The target was a YdhG-like domain-containing protein from Bacteria candidate phyla.

Target sequence: MKSPWYEYLNKLDKEKRDIVVTILAIAKKHTLEPEETMSYGVPTLKSNGNYIIAVAAHKNHVGVYPFGEAPIIAVKHMLGDVKTSKGTICFPYNALPTEEQLAAIVAFNLNR

Starting minibinder sequence: MNEILFEIYEKASDIFEIDPDMDKEIRKQLKTVKTKKQAKKFLKEFLIMFPSSKEDQEKVKKIVKKAIKNN

The two are predicted to dock like this:
Amino acid sequence: MKSPWYEYLNKLDKEKRDIVVTILAIAKKHTLEPEETMSYGVPTLKSNGNYIIAVAAHKNHVGVYPFGEAPIIAVKHMLGDVKTSKGTICFPYNALPTEEQLAAIVAFNLNR
Amino acid sequence: MNEILFEIYEKASDIFEIDPDMDKEIRKQLKTVKTKKQAKKFLKEFLIMFPSSKEDQEKVKKIVKKAIKNN
């Protein structure tokens, strides 16, 4: 059975595809009752109808979209110099998100 | 109708400070919106994906409500 992420992932070059697959796999491992979906063309995880995390590979960074400013504020102490905005965490390809960071984002959104 | 939806999105995008790469992707999705029902769903999901302060959300909801009323 085909994941809804398949078409997005296949359009990526191999290096970026491997990165996004790894990040999504780690996030999914920490997501209770995960549901794979798409939001605005971006691979997305839901849990029990709640949006948890979306991940996109861009030219110069990986965008992590945790569905709100609150989860970004909650994990900002773990992000160092990683650039953030109201709804985006921009991880450079030389400093990809760690499992600890991904788990914290997922945990915040699961307990929201 | 489509011009109004793009105008609404541009105002919402400013309020939520949408990154340029997501802006490009969202604009692609906007081109597929053809009905009022689809437009309401699109904007509802936008507020779900890019929620910010309650104040910012209310600004966007007012913009959406005005656009729906006028069409």

All structures and mutational effects described here were computed, and none was measured by experiment.

## Variant 1

For the binder mutations Ile48 to Trp, Met49 to Glu and Asp56 to Glu, the prediction was worse binding than the baseline (the best design so far, initially the starting sequence). In binder helix 3, Ile48 had rested on target Tyr51 and Met49 on target Tyr40, Tyr65 and Phe67, while Asp56 in helix 4 had formed a salt bridge with target Lys86. The variant could not be placed reliably, perhaps because burying a carboxylate among aromatic rings is costly.

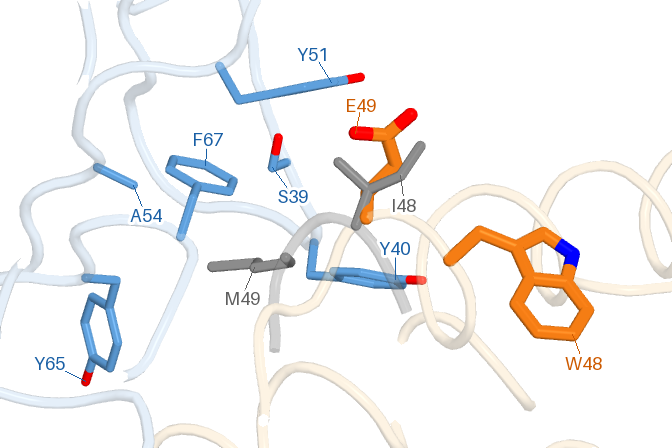
Met49 to Glu and Ile48 to Trp, overlaid on the baseline pose near target Tyr40, Tyr51, Tyr65 and Phe67, with old side chains gray, new ones orange and target residues blue. Throughout, dashed lines are the polar contacts of just the one model drawn; the description keeps to bonds found in a majority of the models.

## Variant 2

As I read the prediction, Glu17 to Phe, Met49 to Lys and Asp56 to Glu amounted to a loss for binding. Loop residue Glu17 and helical Asp56 had both engaged target Lys86, and no dependable complex emerged after the change. Both charges had now accompanied a loss at binder position 49, suggesting that its aromatic surroundings preferred a nonpolar group, although the two variants also shared Glu56.

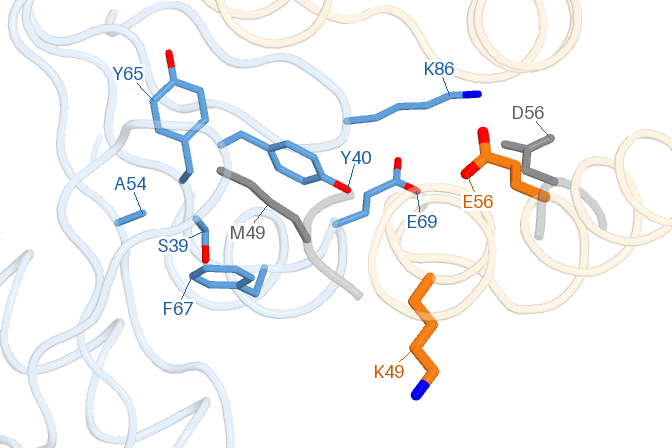
Met49 to Lys and Asp56 to Glu, overlaid on the baseline pose near target Tyr40, Tyr65, Phe67 and Lys86.

## Variant 3

With Asp19 to Asn, Met22 to Ile and Glu25 to Asp, predicted binding weakened relative to the baseline. Loop residue Asp19 had hydrogen-bonded to target Tyr65 and Thr88. In helix 2, Met22 had lain against target Tyr40, Val42 and Tyr65, and Glu25 against target Gly41. The new arrangement was uncertain, but even these conservative mutations may have removed useful charge or reach.

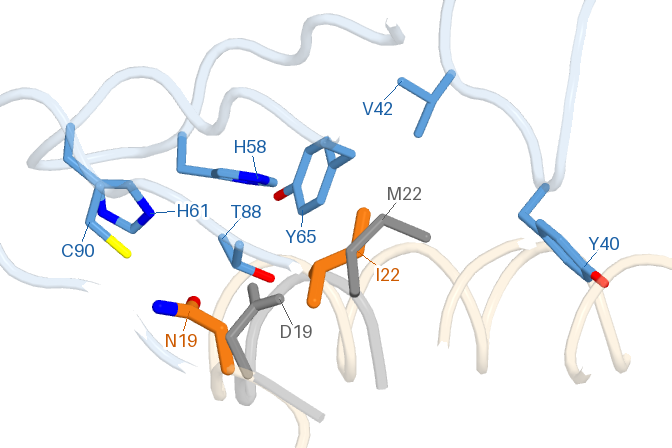
Met22 to Ile and Asp19 to Asn beside target Tyr40, Val42, Tyr65 and Thr88.

## Variant 4

In terms of predicted binding, Asp19 to Tyr, Asp21 to Glu and Gln29 to Pro were a step backward. Besides the hydrogen-bonding Asp19, they replaced helix 2 residues that had touched target His58 (Asp21) and Tyr40 (Gln29). No reliable placement was found. A bulky ring in the loop and a helix-breaking proline were both plausible causes.

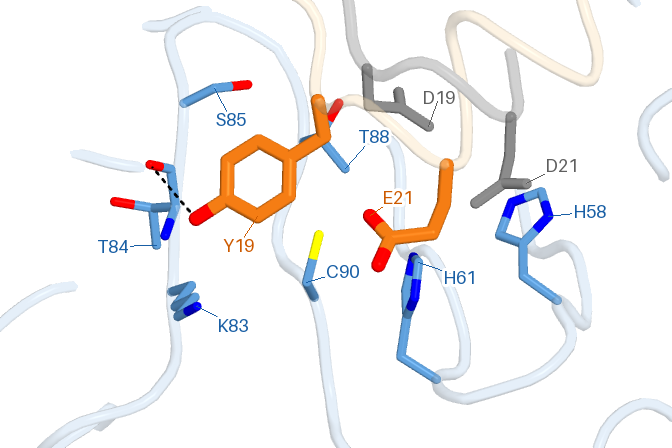
Asp19 to Tyr and Asp21 to Glu beside target His58, His61 and Thr88.

## Variant 5

For Ser13 to Gly, Gln29 to Tyr and Glu45 to Leu, the computed verdict was better binding, and all three entered the baseline. Glu45 in helix 3 had only grazed target Tyr40, whereas leucine settled against target Ser39, Tyr40 and Tyr51. Binder Met49 also gained a hydrogen bond between its backbone and that of target Gly68. Tyr29 kept the contact with target Tyr40, and position 13 in helix 1 still had no stable partner. A better hydrophobic match at position 45 seemed the likeliest explanation, though it was not tested alone.

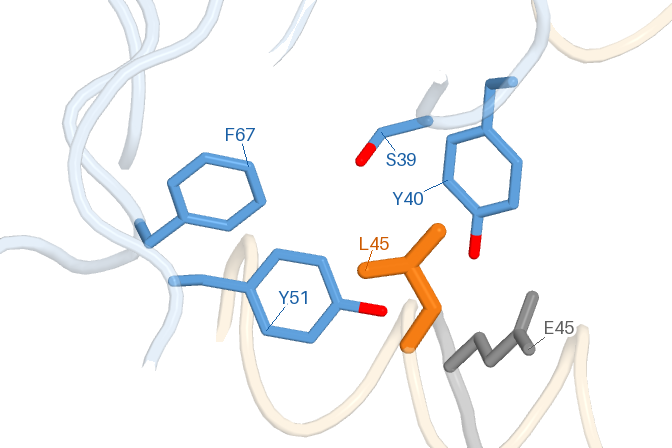
Glu45 to Leu beside target Ser39, Tyr40, Tyr51 and Phe67.

## Variant 6

I took Asp19 to Glu, Phe42 to Tyr and Ile48 to Val to be a large loss for predicted binding. Binder Phe42 in helix 3 had met target Tyr40 through both packing and a backbone hydrogen bond, while Ile48 had touched target Tyr51 and Phe67. Shortening Ile48 or lengthening the hydrogen-bonding Asp19 might have spoiled the fit, but without a trustworthy structure the cause remained open.

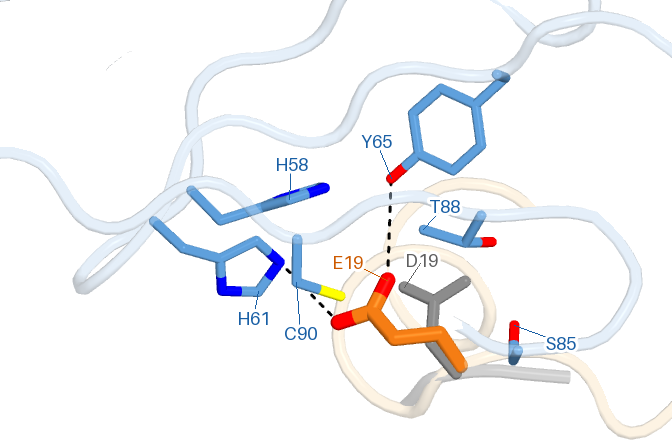
Asp19 to Glu beside target His61, Tyr65 and Thr88.

## Variant 7

After Phe16 to Glu, Met22 to Trp, Ile26 to Phe and Leu45 to Met, modelled binding fell far below the baseline. Phe16 in helix 1 had only brushed target Lys86, but Met22, Ile26 and Leu45 had all pressed against target Tyr40. Two larger aromatic side chains in helix 2 may have crowded that ring, although the complex was too uncertain to show it.

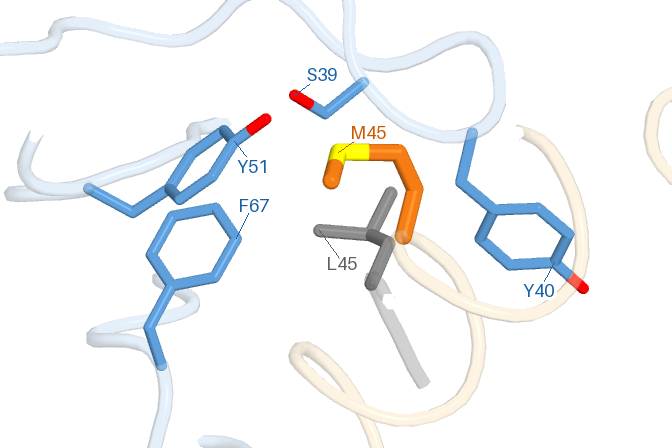
Leu45 to Met beside target Ser39, Tyr40 and Tyr51.

## Variant 8

For expected binding, Phe16 to Ile, Met22 to Gln and Phe42 to Gln were a long step backward. Position 16 had been peripheral, whereas Met22 and Phe42 had given target Tyr40 nonpolar neighbors from two helices. Polar amides would presumably shelter the ring less well. No convincing binding mode was obtained.

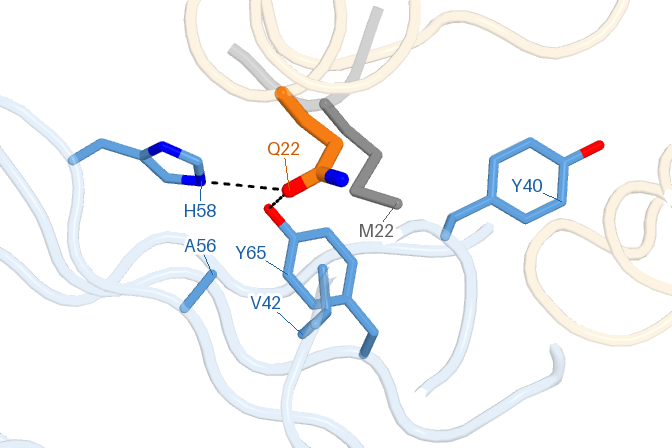
Met22 to Gln beside target Tyr40, Val42 and Tyr65.

## Variant 9

For Ile26 to Pro and Phe50 to Tyr, the prediction was far worse binding. Ile26 had leaned on target Tyr40, and Phe50 in helix 3 had lightly touched target Tyr40, Lys86 and Gly87. The variant's position was unresolved. Proline, which lacks a backbone amide hydrogen, may have distorted helix 2, though a cost from the added hydroxyl could not be excluded.

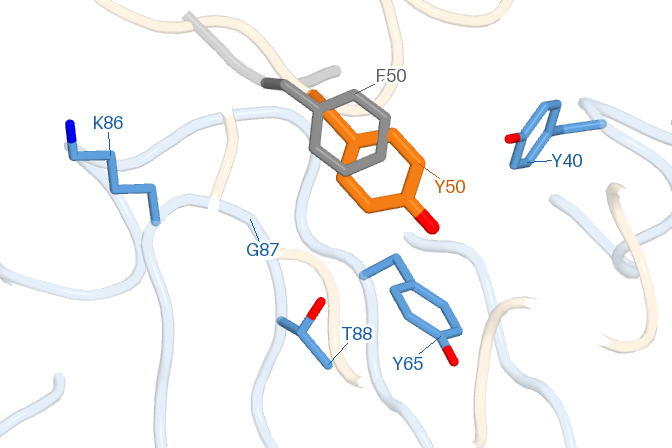
Phe50 to Tyr beside target Tyr40, Tyr65, Lys86 and Gly87.

## Variant 10

On my reading, Phe46 to Leu and Pro51 to Gly were a large gain for predicted binding, and both were carried forward. Leu46 in helix 3 retained the backbone hydrogen bond to target Tyr40 and added packing against it. Binder Pro51, in the following loop, had no persistent contact in the baseline, and glycine only skimmed target Gly68 and Glu69.

Elsewhere, Glu17 gained packing and a salt bridge with target Lys86, and Phe50 came to rest on target Tyr65, although Asp19 lost its hydrogen bond to that tyrosine. A smaller side chain and a more flexible loop may together have let the binder sit more closely.

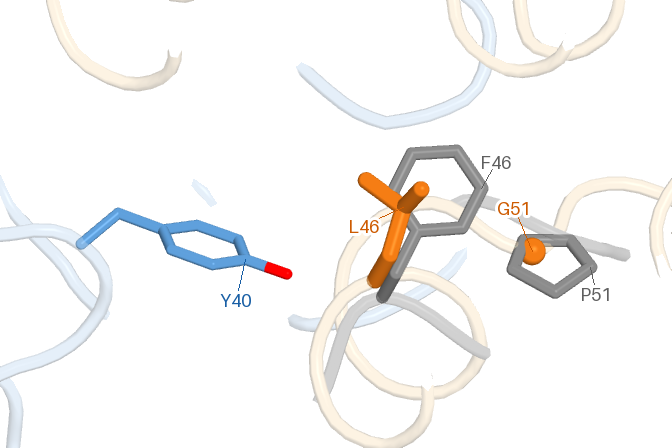
Phe46 to Leu and Pro51 to Gly, shown with target Tyr40.

## Variant 11

With Asp21 to Thr, Phe50 to Ala, Ser52 to Leu and Ser53 to Asp, computed binding weakened greatly. Asp21 had contacted target His58 and His61, and Phe50 target Tyr40, Tyr65 and Gly87. In the loop, Ser52 had met target Lys86, while Ser53 had grazed target Glu69. No reliable complex resulted. Alanine may have left a cavity, and Asp53 may have repelled the target glutamate.

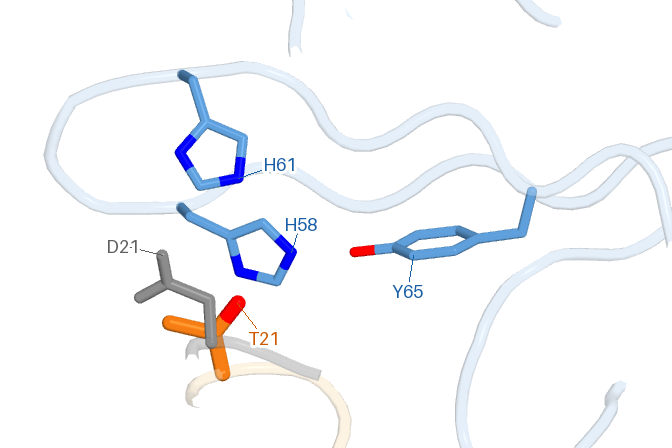
Asp21 to Thr beside target His58, His61 and Tyr65.

## Variant 12

In terms of modelled binding, Leu45 to Glu, Met49 to Ile and Ser52 to Arg were a major setback. Glu45 hydrogen-bonded to target Tyr51 but packed only against target Tyr40. Ile49 lacked methionine's contacts with target Ser39 and Tyr65 and its backbone bond to target Gly68. Position 52 switched from target Lys86 to Glu69, and binder Ile15 and Asp56 both lost their bonds to that lysine. The new polar contacts apparently could not offset these losses.

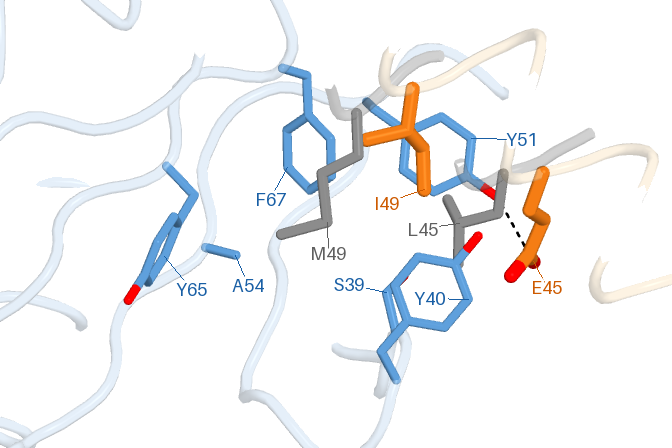
Met49 to Ile and Leu45 to Glu beside target Tyr40, Tyr51, Tyr65 and Phe67.

## Variant 13

For Glu17 to Asp, Asp21 to Gln, Leu45 to Arg and Leu46 to Ile, the computed verdict was far worse binding. The shorter Asp17 gave up the salt bridge and packing with target Lys86. Arg45, like glutamate before it, traded packing on target Ser39 and Tyr51 for a hydrogen bond to the latter. Gln21 and Ile46 preserved their predecessors' contacts, making positions 17 and 45 the likelier causes.

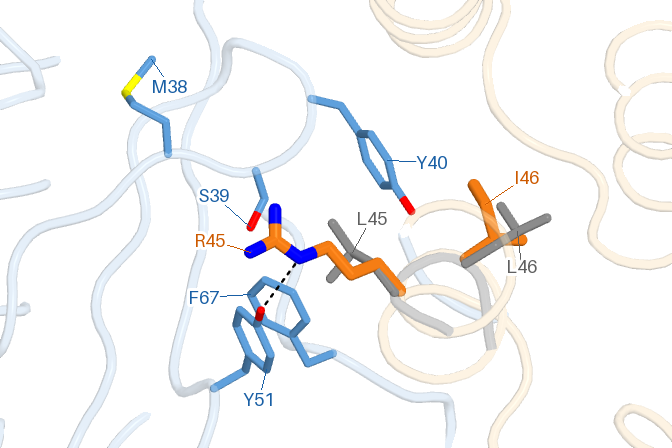
Leu45 to Arg and Leu46 to Ile beside target Ser39, Tyr40 and Tyr51.

## Variant 14

I read Phe42 to Tyr, Leu45 to Ile, Ile48 to Thr and Met49 to Leu as a heavy loss for predicted binding. These four helix 3 residues had together covered target Ser39, Tyr40, Tyr51, Tyr65 and Phe67, and the variant could not be positioned with confidence. Since much of the hydrophobic character remained, side-chain shape may also have mattered on this face.

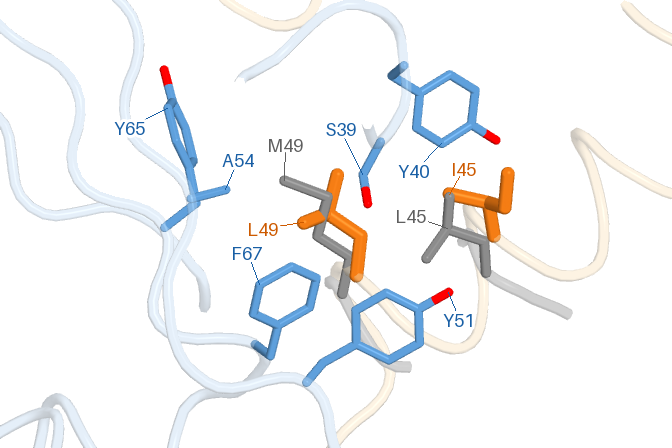
Met49 to Leu and Leu45 to Ile beside target Tyr40, Tyr51, Tyr65 and Phe67.

## Variant 15

With Phe16 to Tyr, Asp19 to Glu, Phe42 to Tyr and Gly51 to Ser, expected binding was much weaker than the baseline's. The longer Glu19 hydrogen-bonded to target Tyr65 instead of Thr88, and binder Glu17 lost its packing on target Lys86. The other three mutated positions kept their contacts. A displaced loop was possible, but these small changes did not explain so large a loss.

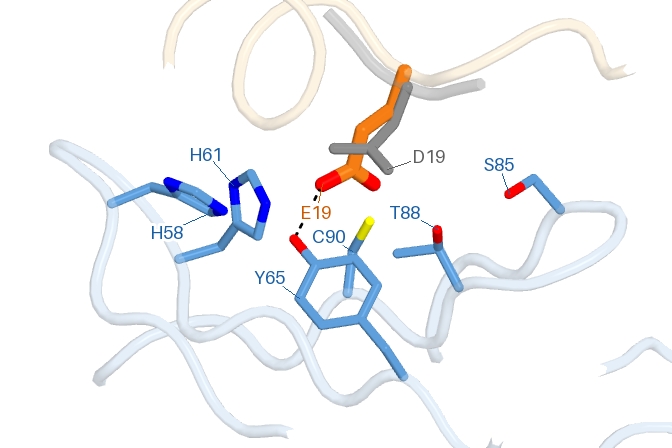
Asp19 to Glu beside target Tyr65, Ser85 and Thr88.

## Variant 16

In terms of predicted binding, Tyr9 to Leu, Asp23 to Ile, Lys24 to Glu and Leu43 to Ile were an improvement, and the variant became the baseline. None of these positions, spread over helices 1 to 3, contacted the target consistently before or after. Nevertheless, binder Glu17 gained a backbone hydrogen bond with target Ser85, and Asp19 both hydrogen-bonded to and packed against target Tyr65. The effect was presumably indirect, perhaps an adjustment of the helices that repositioned the loop.

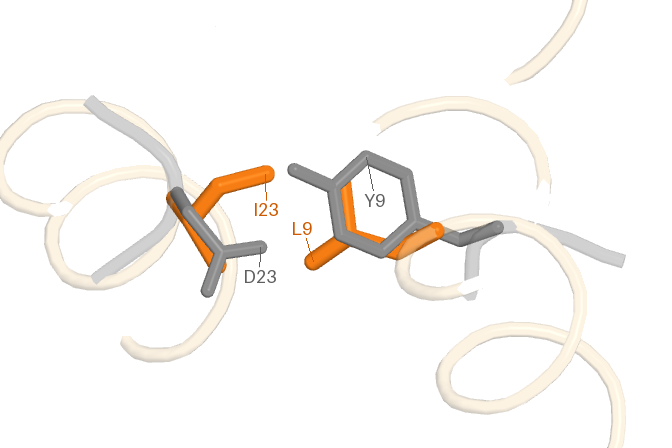
Tyr9 to Leu and Asp23 to Ile, with no target residue near enough to be drawn.

## Variant 17

For Phe16 to Asn, Met49 to Val and Ser52 to Ala, the prediction was far worse binding. Val49 still touched target Tyr40 and Phe67 but lost target Tyr65 and the backbone bond to target Gly68. As with isoleucine, a short, branched side chain seemed to lack the necessary reach. Asn16 stayed peripheral, and Ala52 exchanged target Glu69 and Lys86 for Gly68. The Glu17 salt bridge and the Asp19 bond to target Thr88 also disappeared.

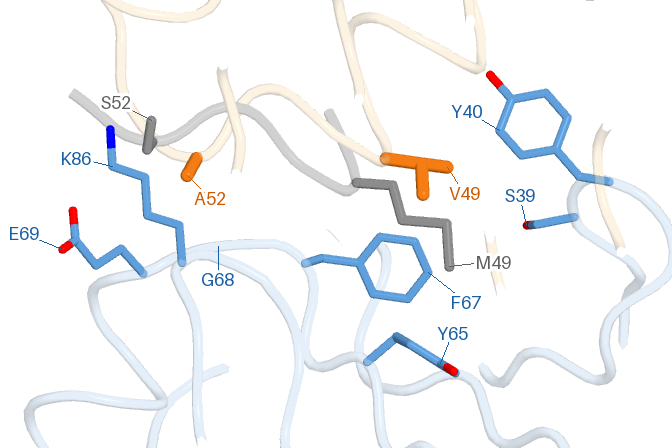
Met49 to Val and Ser52 to Ala beside target Tyr40, Tyr65, Phe67, Gly68 and Lys86.

## Variant 18

As I interpreted the model, Ile15 to Ala and Ile26 to Arg were a large loss for binding. Ile15 in helix 1 had made a backbone hydrogen bond to target Lys86. Alanine did not, and Glu17 also lost its hold on that lysine. Arg26 kept the packing on target Tyr40 and added a bond to its backbone. Either the isoleucine side chain at 15 had helped position the neighboring loop, or the arginine was costly to accommodate; the variant could not separate these possibilities.

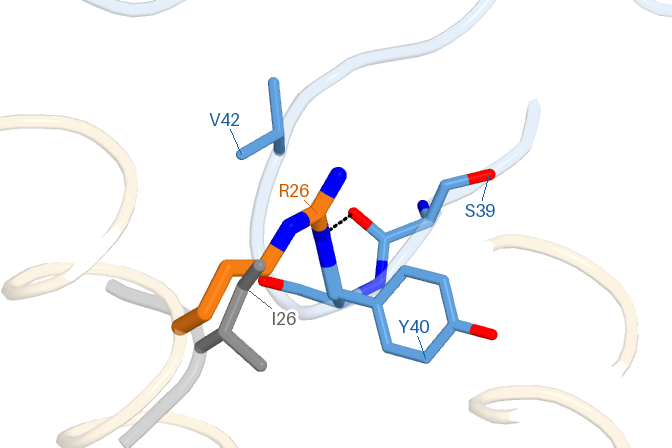
Ile26 to Arg beside target Ser39, Tyr40 and Val42.

## Variant 19

After Ile15 to Tyr, Leu45 to Met, Met49 to Phe and Phe50 to His, computed binding dropped sharply from the baseline. Phe49 touched more of the target, adding Ser39, Val42 and Ala54, but forfeited the backbone bond to target Gly68. His50 no longer lay against target Tyr40 and Tyr65, Met45 lost target Ser39, and Tyr15 lost target Lys86. Binder Glu17 and Asp19 also shed polar bonds. Broader packing at one position apparently could not compensate.

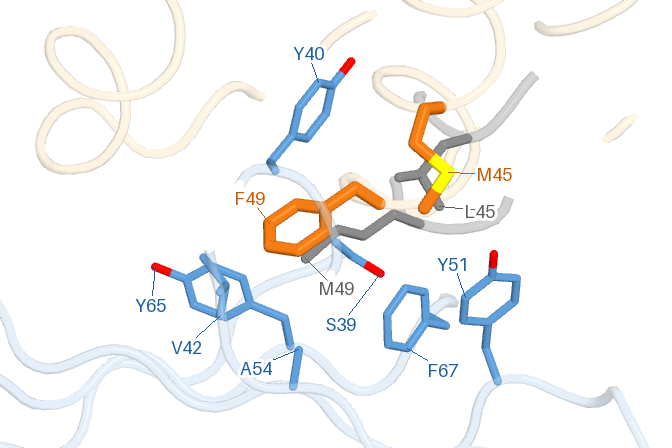
Met49 to Phe and Leu45 to Met beside target Tyr40, Val42, Tyr51, Tyr65 and Phe67.

## The final design and the target's preferences

Variant 16 was the best design overall, with a confidently modelled interface and far better predicted binding than the start. It combined its own four mutations with Ser13 to Gly, Gln29 to Tyr and Glu45 to Leu from variant 5, and Phe46 to Leu and Pro51 to Gly from variant 10.

Final sequence: MNEILFEILEKAGDIFEIDPDMIEEIRKYLKTVKTKKQAKKFIKLLLIMFGSSKEDQEKVKKIVKKAIKNN

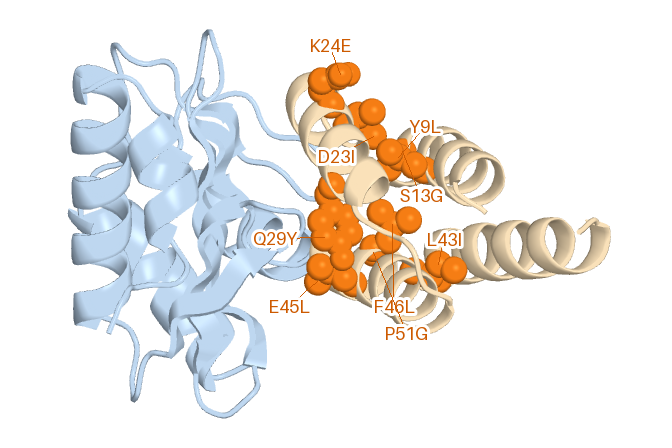
The whole final complex, with the target pale blue, the binder pale orange and side chains that differ from the start as orange spheres.

Because mutations always came in groups, preferences at single positions remained inferences. Above all, the predictions favored a largely nonpolar enclosure for target Tyr40, built from binder Met22, Ile26, Tyr29, Phe42, Leu45, Leu46, Met49 and Phe50, with Ile48 on neighboring target Tyr51. Leucine suited positions 45 and 46. Long, unbranched methionine suited 22 and 49, where it spanned target Tyr40 and Tyr65, as did phenylalanine at 50.

They also favored an adjoining polar network. Target Lys86 was held by the Ile15 backbone, the small Ser52 and the acids Glu17 and Asp56, while the shorter acid Asp19 bridged target Tyr65 and Thr88. Glycine at binder position 51 and mutations away from the interface accompanied gains in this network.

The predictions argued against charge at binder positions 45 and 49, branched replacements for either methionine, polar or oversized groups around target Tyr40, proline in helix 2, and changes in the length of the acids at 17 and 19.